Q: How can a nanobody grip a surface where charged helical side chains lie beside exposed hydrophobic ones? The target is a YbgC/FadM family acyl-CoA thioesterase from Campylobacterota.

Target: MKIKIYYEDTDAGGVVYHTNYLKYCERARSELFFSRGLMPLGEDGSGFVVRSLKCDFLTPARLGDVLEVTTEISDTKRVSIRLKQSIYRCDIKIFEMDITLVFVKNSKPSKIPQKFLKIFDTL

Starting nanobody: QVQLQESGGGTVQPGGSLKLSCSAAPEPGFEIHFMGWFRQAPGQEREFVAGIIFWNGKTYYADSVKGRFTISRDNAMNAVYLQMNSVKAEDTAVYYCAAYALDLRDRLLQASVYWGQGTQVTVSS

Modelled complex:
Amino acid sequence: MKIKIYYEDTDAGGVVYHTNYLKYCERARSELFFSRGLMPLGEDGSGFVVRSLKCDFLTPARLGDVLEVTTEISDTKRVSIRLKQSIYRCDIKIFEMDITLVFVKNSKPSKIPQKFLKIFDTL
Amino acid sequence: QVQLQESGGGTVQPGGSLKLSCSAAPEPGFEIHFMGWFRQAPGQEREFVAGIIFWNGKTYYADSVKGRFTISRDNAMNAVYLQMNSVKAEDTAVYYCAAYALDLRDRLLQASVYWGQGTQVTVSS
């Protein structure tokens, strides 16, 4: 997924504000669902929640940069999925994140529905 | 939280047109990333109709409605519209607006989906 950096993405020094990298990674995850006519969450409030994340900010992005967000499956369990998401500028990695998603139903971890597992199979 | 208000449902003849509206009222700190329309006929599962991504304006349509339905967004008002043209009997359903929004105050940037109450569209002679 590609993202162009506009002024609204940057702080006063022209550098992308660090929490925006998390937003770009979220866009990459959620678009996997939207492009298939799915929502990451059901009408009953079931769906994926972020359990944890660990990230590294390797080098800053600036106004006018074009970034590429990549998403890979690290591990799949009955109720959780672990992803590695990286952000590149011109083949240089500028950000990386390990993130754990847990599928919940009625605020309890629940088995990931097959329709959602199929979405991640395309990674 | 995000509150959704649907309007525009009703009865329409086959081949006719109808426009659905959905306005969103996000509480401070919530950022809408996607809005769309889903529909549910009696005895059927809720199915996707059309949606729009807020950060890039990209639109998606179910195959059954491509070329007949158009989703659009009012950037100033957090509102989306579904223009339904050349309607068919199989378009009869309750139409639900949905919004996907991030809580920007949350350290993990958790997202939630919000649903409207639904508006009935009936295609009949």

A: It has to cover the greasy patches while leaving polar groups access to partners or water. Every structure and outcome here is a computed prediction, not a measurement. Numbering runs sequentially along each chain.

Q: What does Y100K in CDR3 do?

A: Predicted binding is much weaker. Binder Tyr100 hydrogen-bonds to target Glu26 and lies against Ser30, Phe34 and Pro40. Lysine forms a salt bridge with Glu26 and a hydrogen bond to Ser30 but leaves Phe34, suggesting that charge pairing cannot replace hydrophobic cover here.

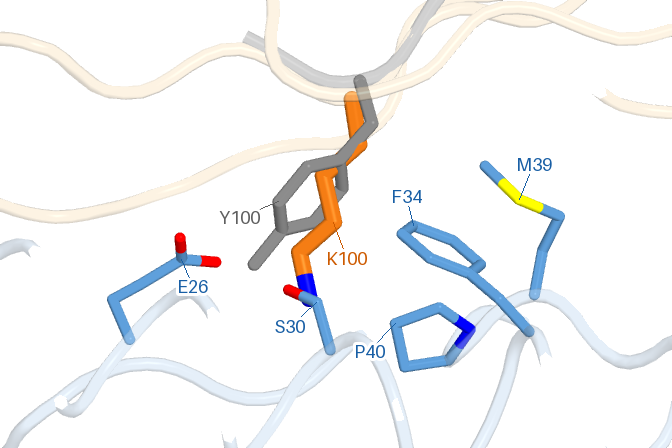
Y100K, with the old side chain gray and the new orange, beside target Glu26, Ser30, Phe34 and Pro40 in blue. Only one of the repeated predictions is pictured each time, with dashes for its possible hydrogen bonds; the text counts only contacts that most of the models share.

Q: And H33E in CDR1?

A: It ranks better and becomes the parent for further edits. Histidine's hydrogen bond to target Glu26 gives way to one from glutamate to Ser30, while binder Lys58 gains a salt bridge with target Glu31. These gains may outweigh repulsion from nearby Glu26.

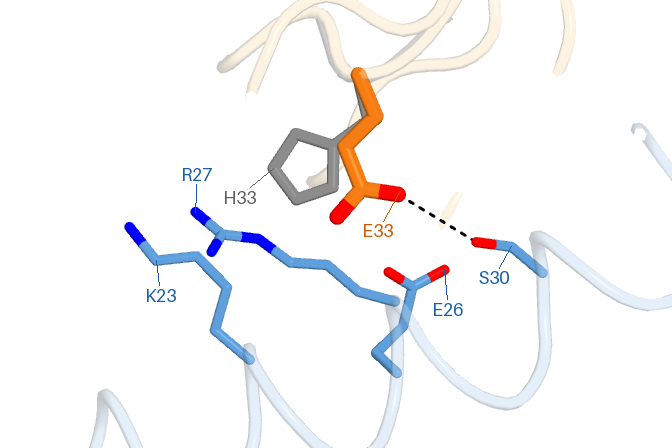
H33E near target Glu26, Arg27 and Ser30.

Q: What about E31Q+L109M+V113F?

A: This variant ranks far worse. Binder Gln31 loses the salt bridge to target Lys23, Met109 shifts from target Lys23 toward Thr19, and Phe113 adds target Pro40. The binder's Lys58 bridge also disappears. Lost charge pairs may contribute, but no edit is isolated.

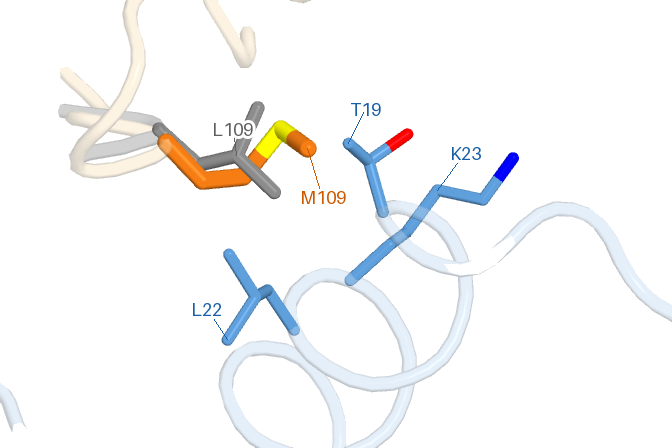
L109M beside target Thr19, Leu22 and Lys23.

Q: How does L109D alone fare?

A: Predicted binding is reduced. This CDR3 leucine rests against target Leu22 and Lys23, which aspartate hardly reaches. A short carboxylate seems poorly suited to a surface formed by leucine and, probably, lysine's hydrocarbon stem.

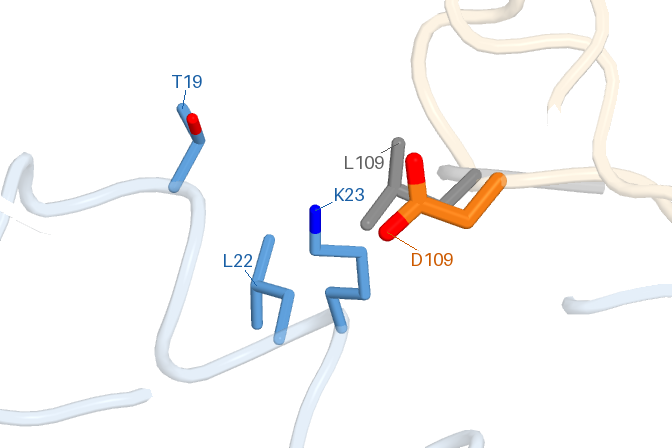
L109D with target Thr19, Leu22 and Lys23.

Q: And V113L in CDR3?

A: Predicted binding is essentially unchanged, so the parent keeps valine. Both side chains meet target Met39 and Leu41, and the extra carbon apparently adds little.

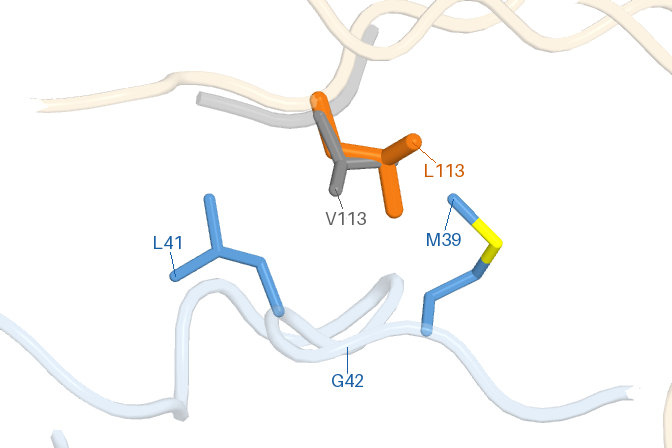
V113L near target Met39 and Leu41.

Q: What happens with L104N in the same loop?

A: It is predicted to bind worse. Either residue only grazes target Lys23, so direct contacts explain little. Binder Glu33 loses its hydrogen bond to target Ser30, hinting at an indirect effect.

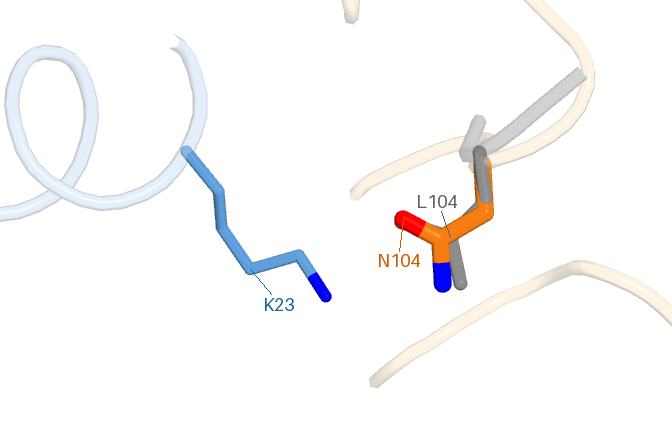
L104N beside target Lys23.

Q: And nearby L102Y?

A: Predicted binding is much weaker. Leucine touches target Lys23 and Glu26, whereas tyrosine keeps only Lys23. Binder Tyr100 and Gln110 also lose packing against target Glu26 and Val50, respectively, so the larger ring may displace CDR3.

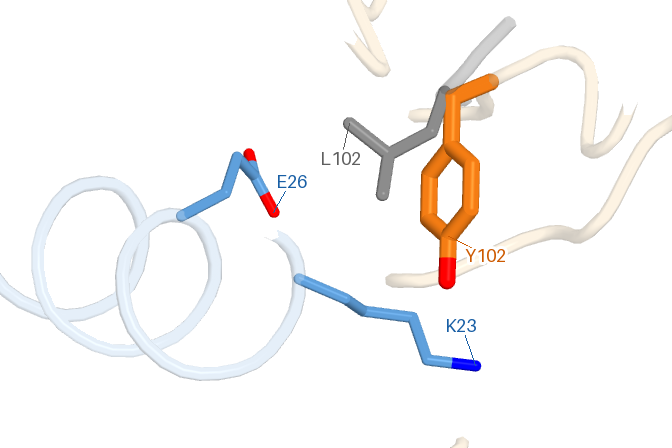
L102Y with target Lys23 and Glu26.

Q: What does F34Y in CDR1 do?

A: Predicted binding is improved, and the edit joins H33E in the parent. Both rings sit against target Phe34 and Met39, so the contacts leave the hydroxyl's benefit unexplained.

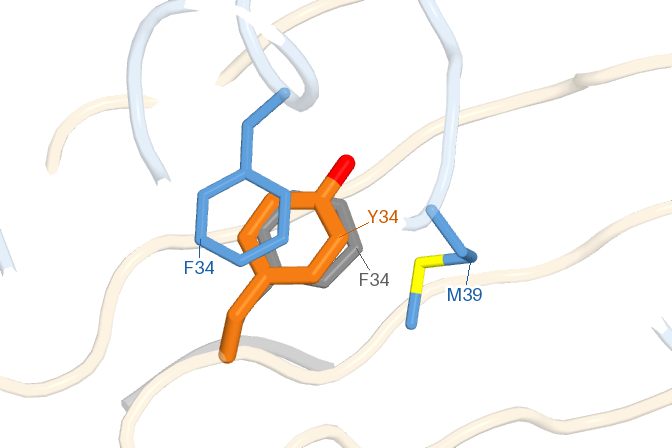
Binder F34Y beside target Phe34 and Met39.

Q: How about Y100V+R107I+A111P, all in CDR3?

A: The variant ranks better, and all three edits carry forward. Binder Val100 gives up tyrosine's hydrogen bond to target Glu26 and nestles against Phe34, Met39 and Pro40. Binder Pro111 meets target Pro40, where alanine only brushed Leu41, while binder residue 107 still skims target Leu22. Binder Gln110 gains a hydrogen bond to the backbone of target Phe48. A closer hydrophobic fit is plausible, but the credit belongs to the set.

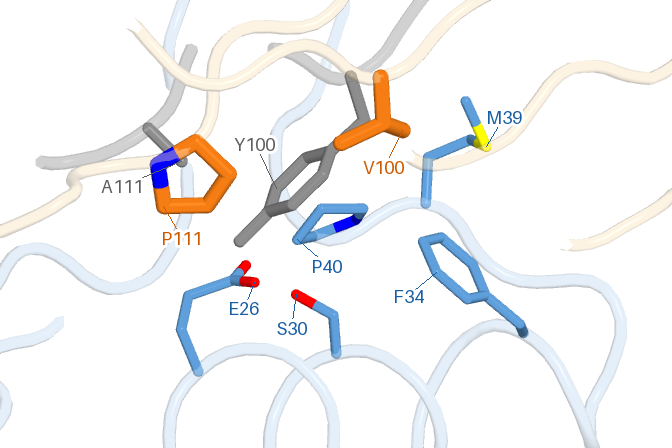
Y100V+A111P near target Glu26, Phe34, Met39 and Pro40.

Q: What does E33A do to this parent?

A: Predicted binding is weaker. Alanine removes the like charge beside target Glu26, but also loses glutamate's contact with target Phe34 and finds no stable partner. Reaching the surface may matter more than relieving that repulsion.

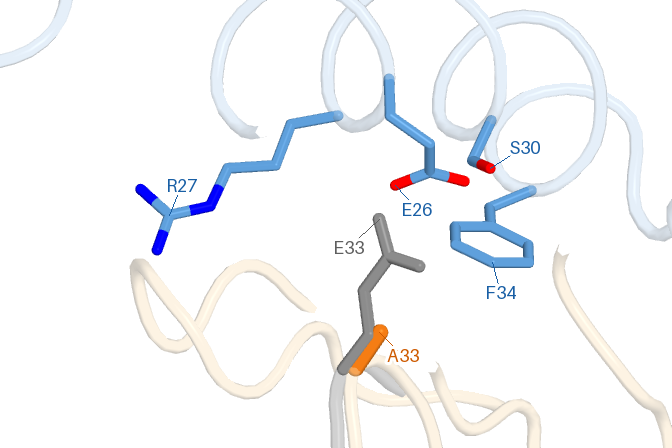
E33A with target Glu26, Ser30 and Phe34.

Q: And L109I?

A: It ranks about the same, and leucine stays. Isoleucine preserves the contacts with target Leu22 and Lys23 and adds Glu26, consistent with either branched hydrocarbon fitting here.

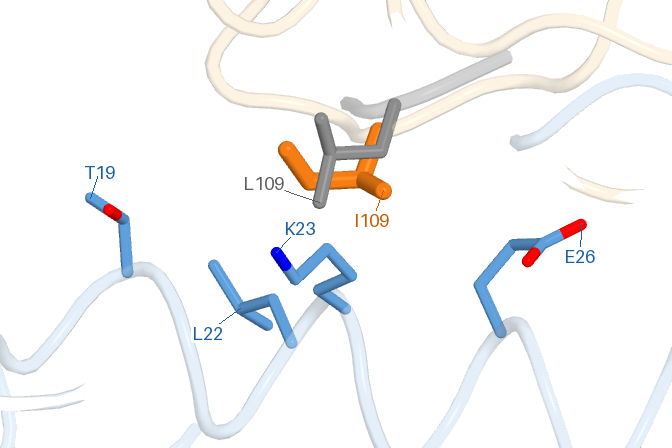
L109I beside target Leu22, Lys23 and Glu26.

Q: What comes of E33R+V100Y+P111A?

A: Predicted binding is greatly reduced. Binder Arg33 forms a salt bridge with target Glu26 but approaches positively charged Arg27. Binder Tyr100 regains its hydrogen bond to Glu26, yet neither new residue holds target Phe34, and Ala111 lets go of target Pro40. Repulsion and lost hydrophobic contact could both contribute.

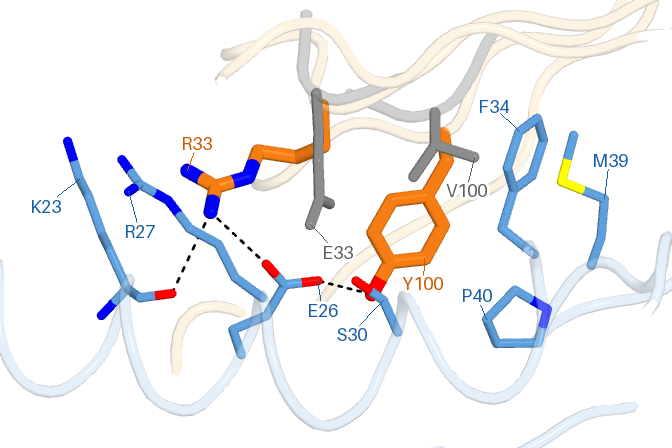
E33R+V100Y near target Glu26, Arg27, Phe34 and Pro40.

Q: And Y34F+W55Y+P111L?

A: This ranks far worse. In CDR2, Trp55 spans target Met1, Ile3 and Arg27, and the smaller tyrosine misses Ile3. Binder Leu111 keeps target Pro40 and adds Glu26, while Gln110 loses its bond to the target's Phe48 backbone. Y34F keeps its contacts but undoes an earlier gain. Each edit's share is uncertain.

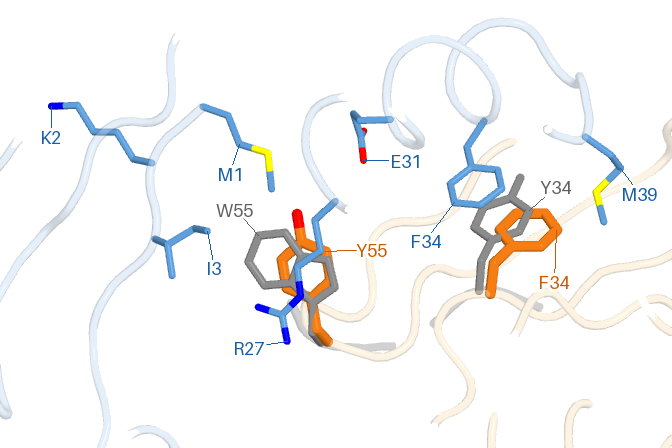
Y34F+W55Y with target Met1, Ile3, Arg27, Phe34 and Met39.

Q: How does W55P+Y60R+I107T fare?

A: It is predicted to bind far worse. Binder Pro55 retains only target Arg27. Arg60, also in CDR2, trades tyrosine's hydrogen bond to target Glu31 and contact with Phe34 for a bond to the Ser35 backbone and contact with Arg36. Binder Thr107 remains peripheral. Losing both aromatic rings is a plausible cause, though not an isolated one.

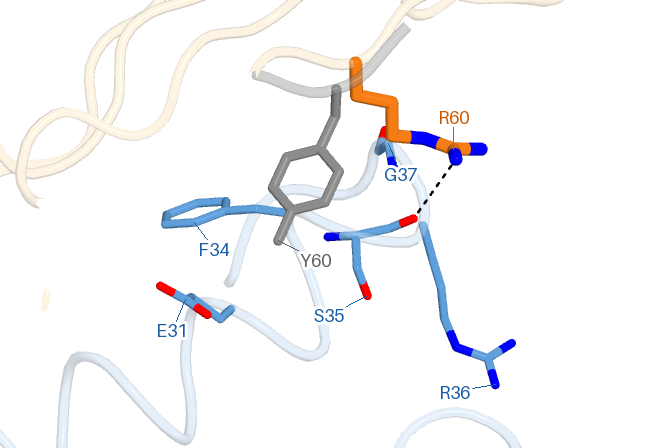
Y60R beside target Glu31, Phe34, Ser35 and Arg36.

Q: What about Y34R+W55Y+Y60L?

A: Predicted binding is much weaker. Binder Arg34 hydrogen-bonds to target Ser30 but leaves Met39. Binder Tyr55 loses target Met1 and Ile3 while bonding to Glu31, a partner that binder Leu60 gives up. Taken together, the new polar contacts seem not to repay the lost packing.

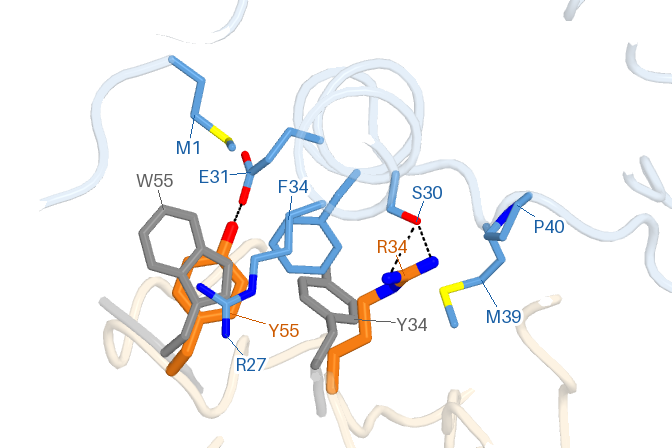
Y34R+W55Y near target Met1, Ser30, Glu31, Phe34 and Met39.

Q: And A99G in CDR3?

A: Predicted binding is about unchanged, so alanine stays. Both residues lie at the fringe of target Met39, where the methyl group appears to contribute little.

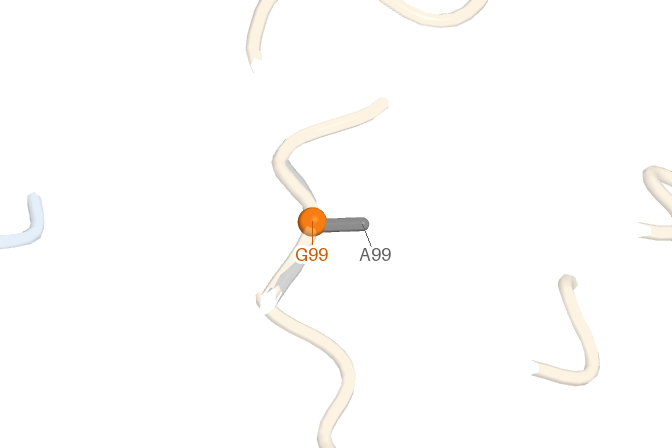
A99G, with no target residue close enough to draw.

Q: What does Y34L do?

A: It ranks far worse. Leucine still touches target Phe34 and Met39, but binder Glu33 and Tyr60 lose target Phe34, and Trp55 loses target Ile3. An aromatic ring here may support the packing of its neighbours.

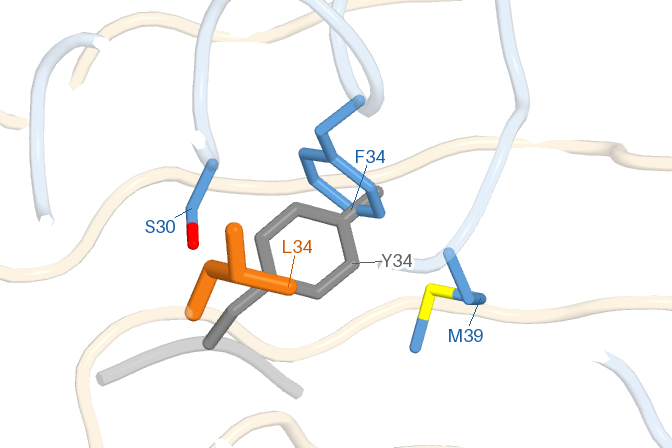
Y34L with target Ser30, Phe34 and Met39.

Q: Which design ranks best overall?

A: The one carrying H33E+F34Y+Y100V+R107I+A111P. It is predicted to bind far better than the start, with a confidently modelled interface.

Its sequence: QVQLQESGGGTVQPGGSLKLSCSAAPEPGFEIEYMGWFRQAPGQEREFVAGIIFWNGKTYYADSVKGRFTISRDNAMNAVYLQMNSVKAEDTAVYYCAAVALDLRDILLQPSVYWGQGTQVTVSS

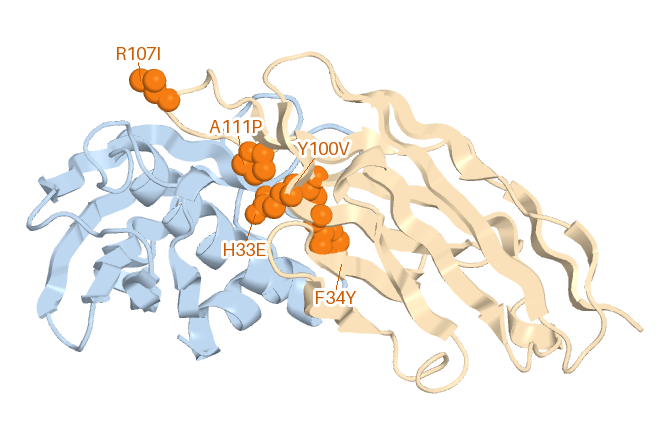
The final complex, with the target pale blue, the binder pale orange and side chains that differ from the start as orange spheres.

Q: So what does this target want from a binder?

A: The predictions favor hydrophobic cover over target Phe34, Met39, Pro40 and Leu41. The binder supplies an aromatic ring at 34, preferably tyrosine, valine or leucine at 113, and Val100 and Pro111, which are supported only as a set with Ile107. Binder Trp55 and Tyr60 extend the aromatic surface, although their evidence comes from combined edits.

Along the target's charged helix, the predictions favor binder Glu33, leucine at 102 and 104, and leucine or isoleucine at 109. The modelled polar anchors include binder Glu31 with target Lys23, binder Lys58 with target Glu31, and binder Gln110 with the target's strand backbone.

They disfavor binder leucine at 34, alanine at 33, lysine at 100, tyrosine at 102 and short polar side chains at 104 or 109. More broadly, they argue against gaining a salt bridge to target Glu26 at the cost of the hydrophobic contacts beside it.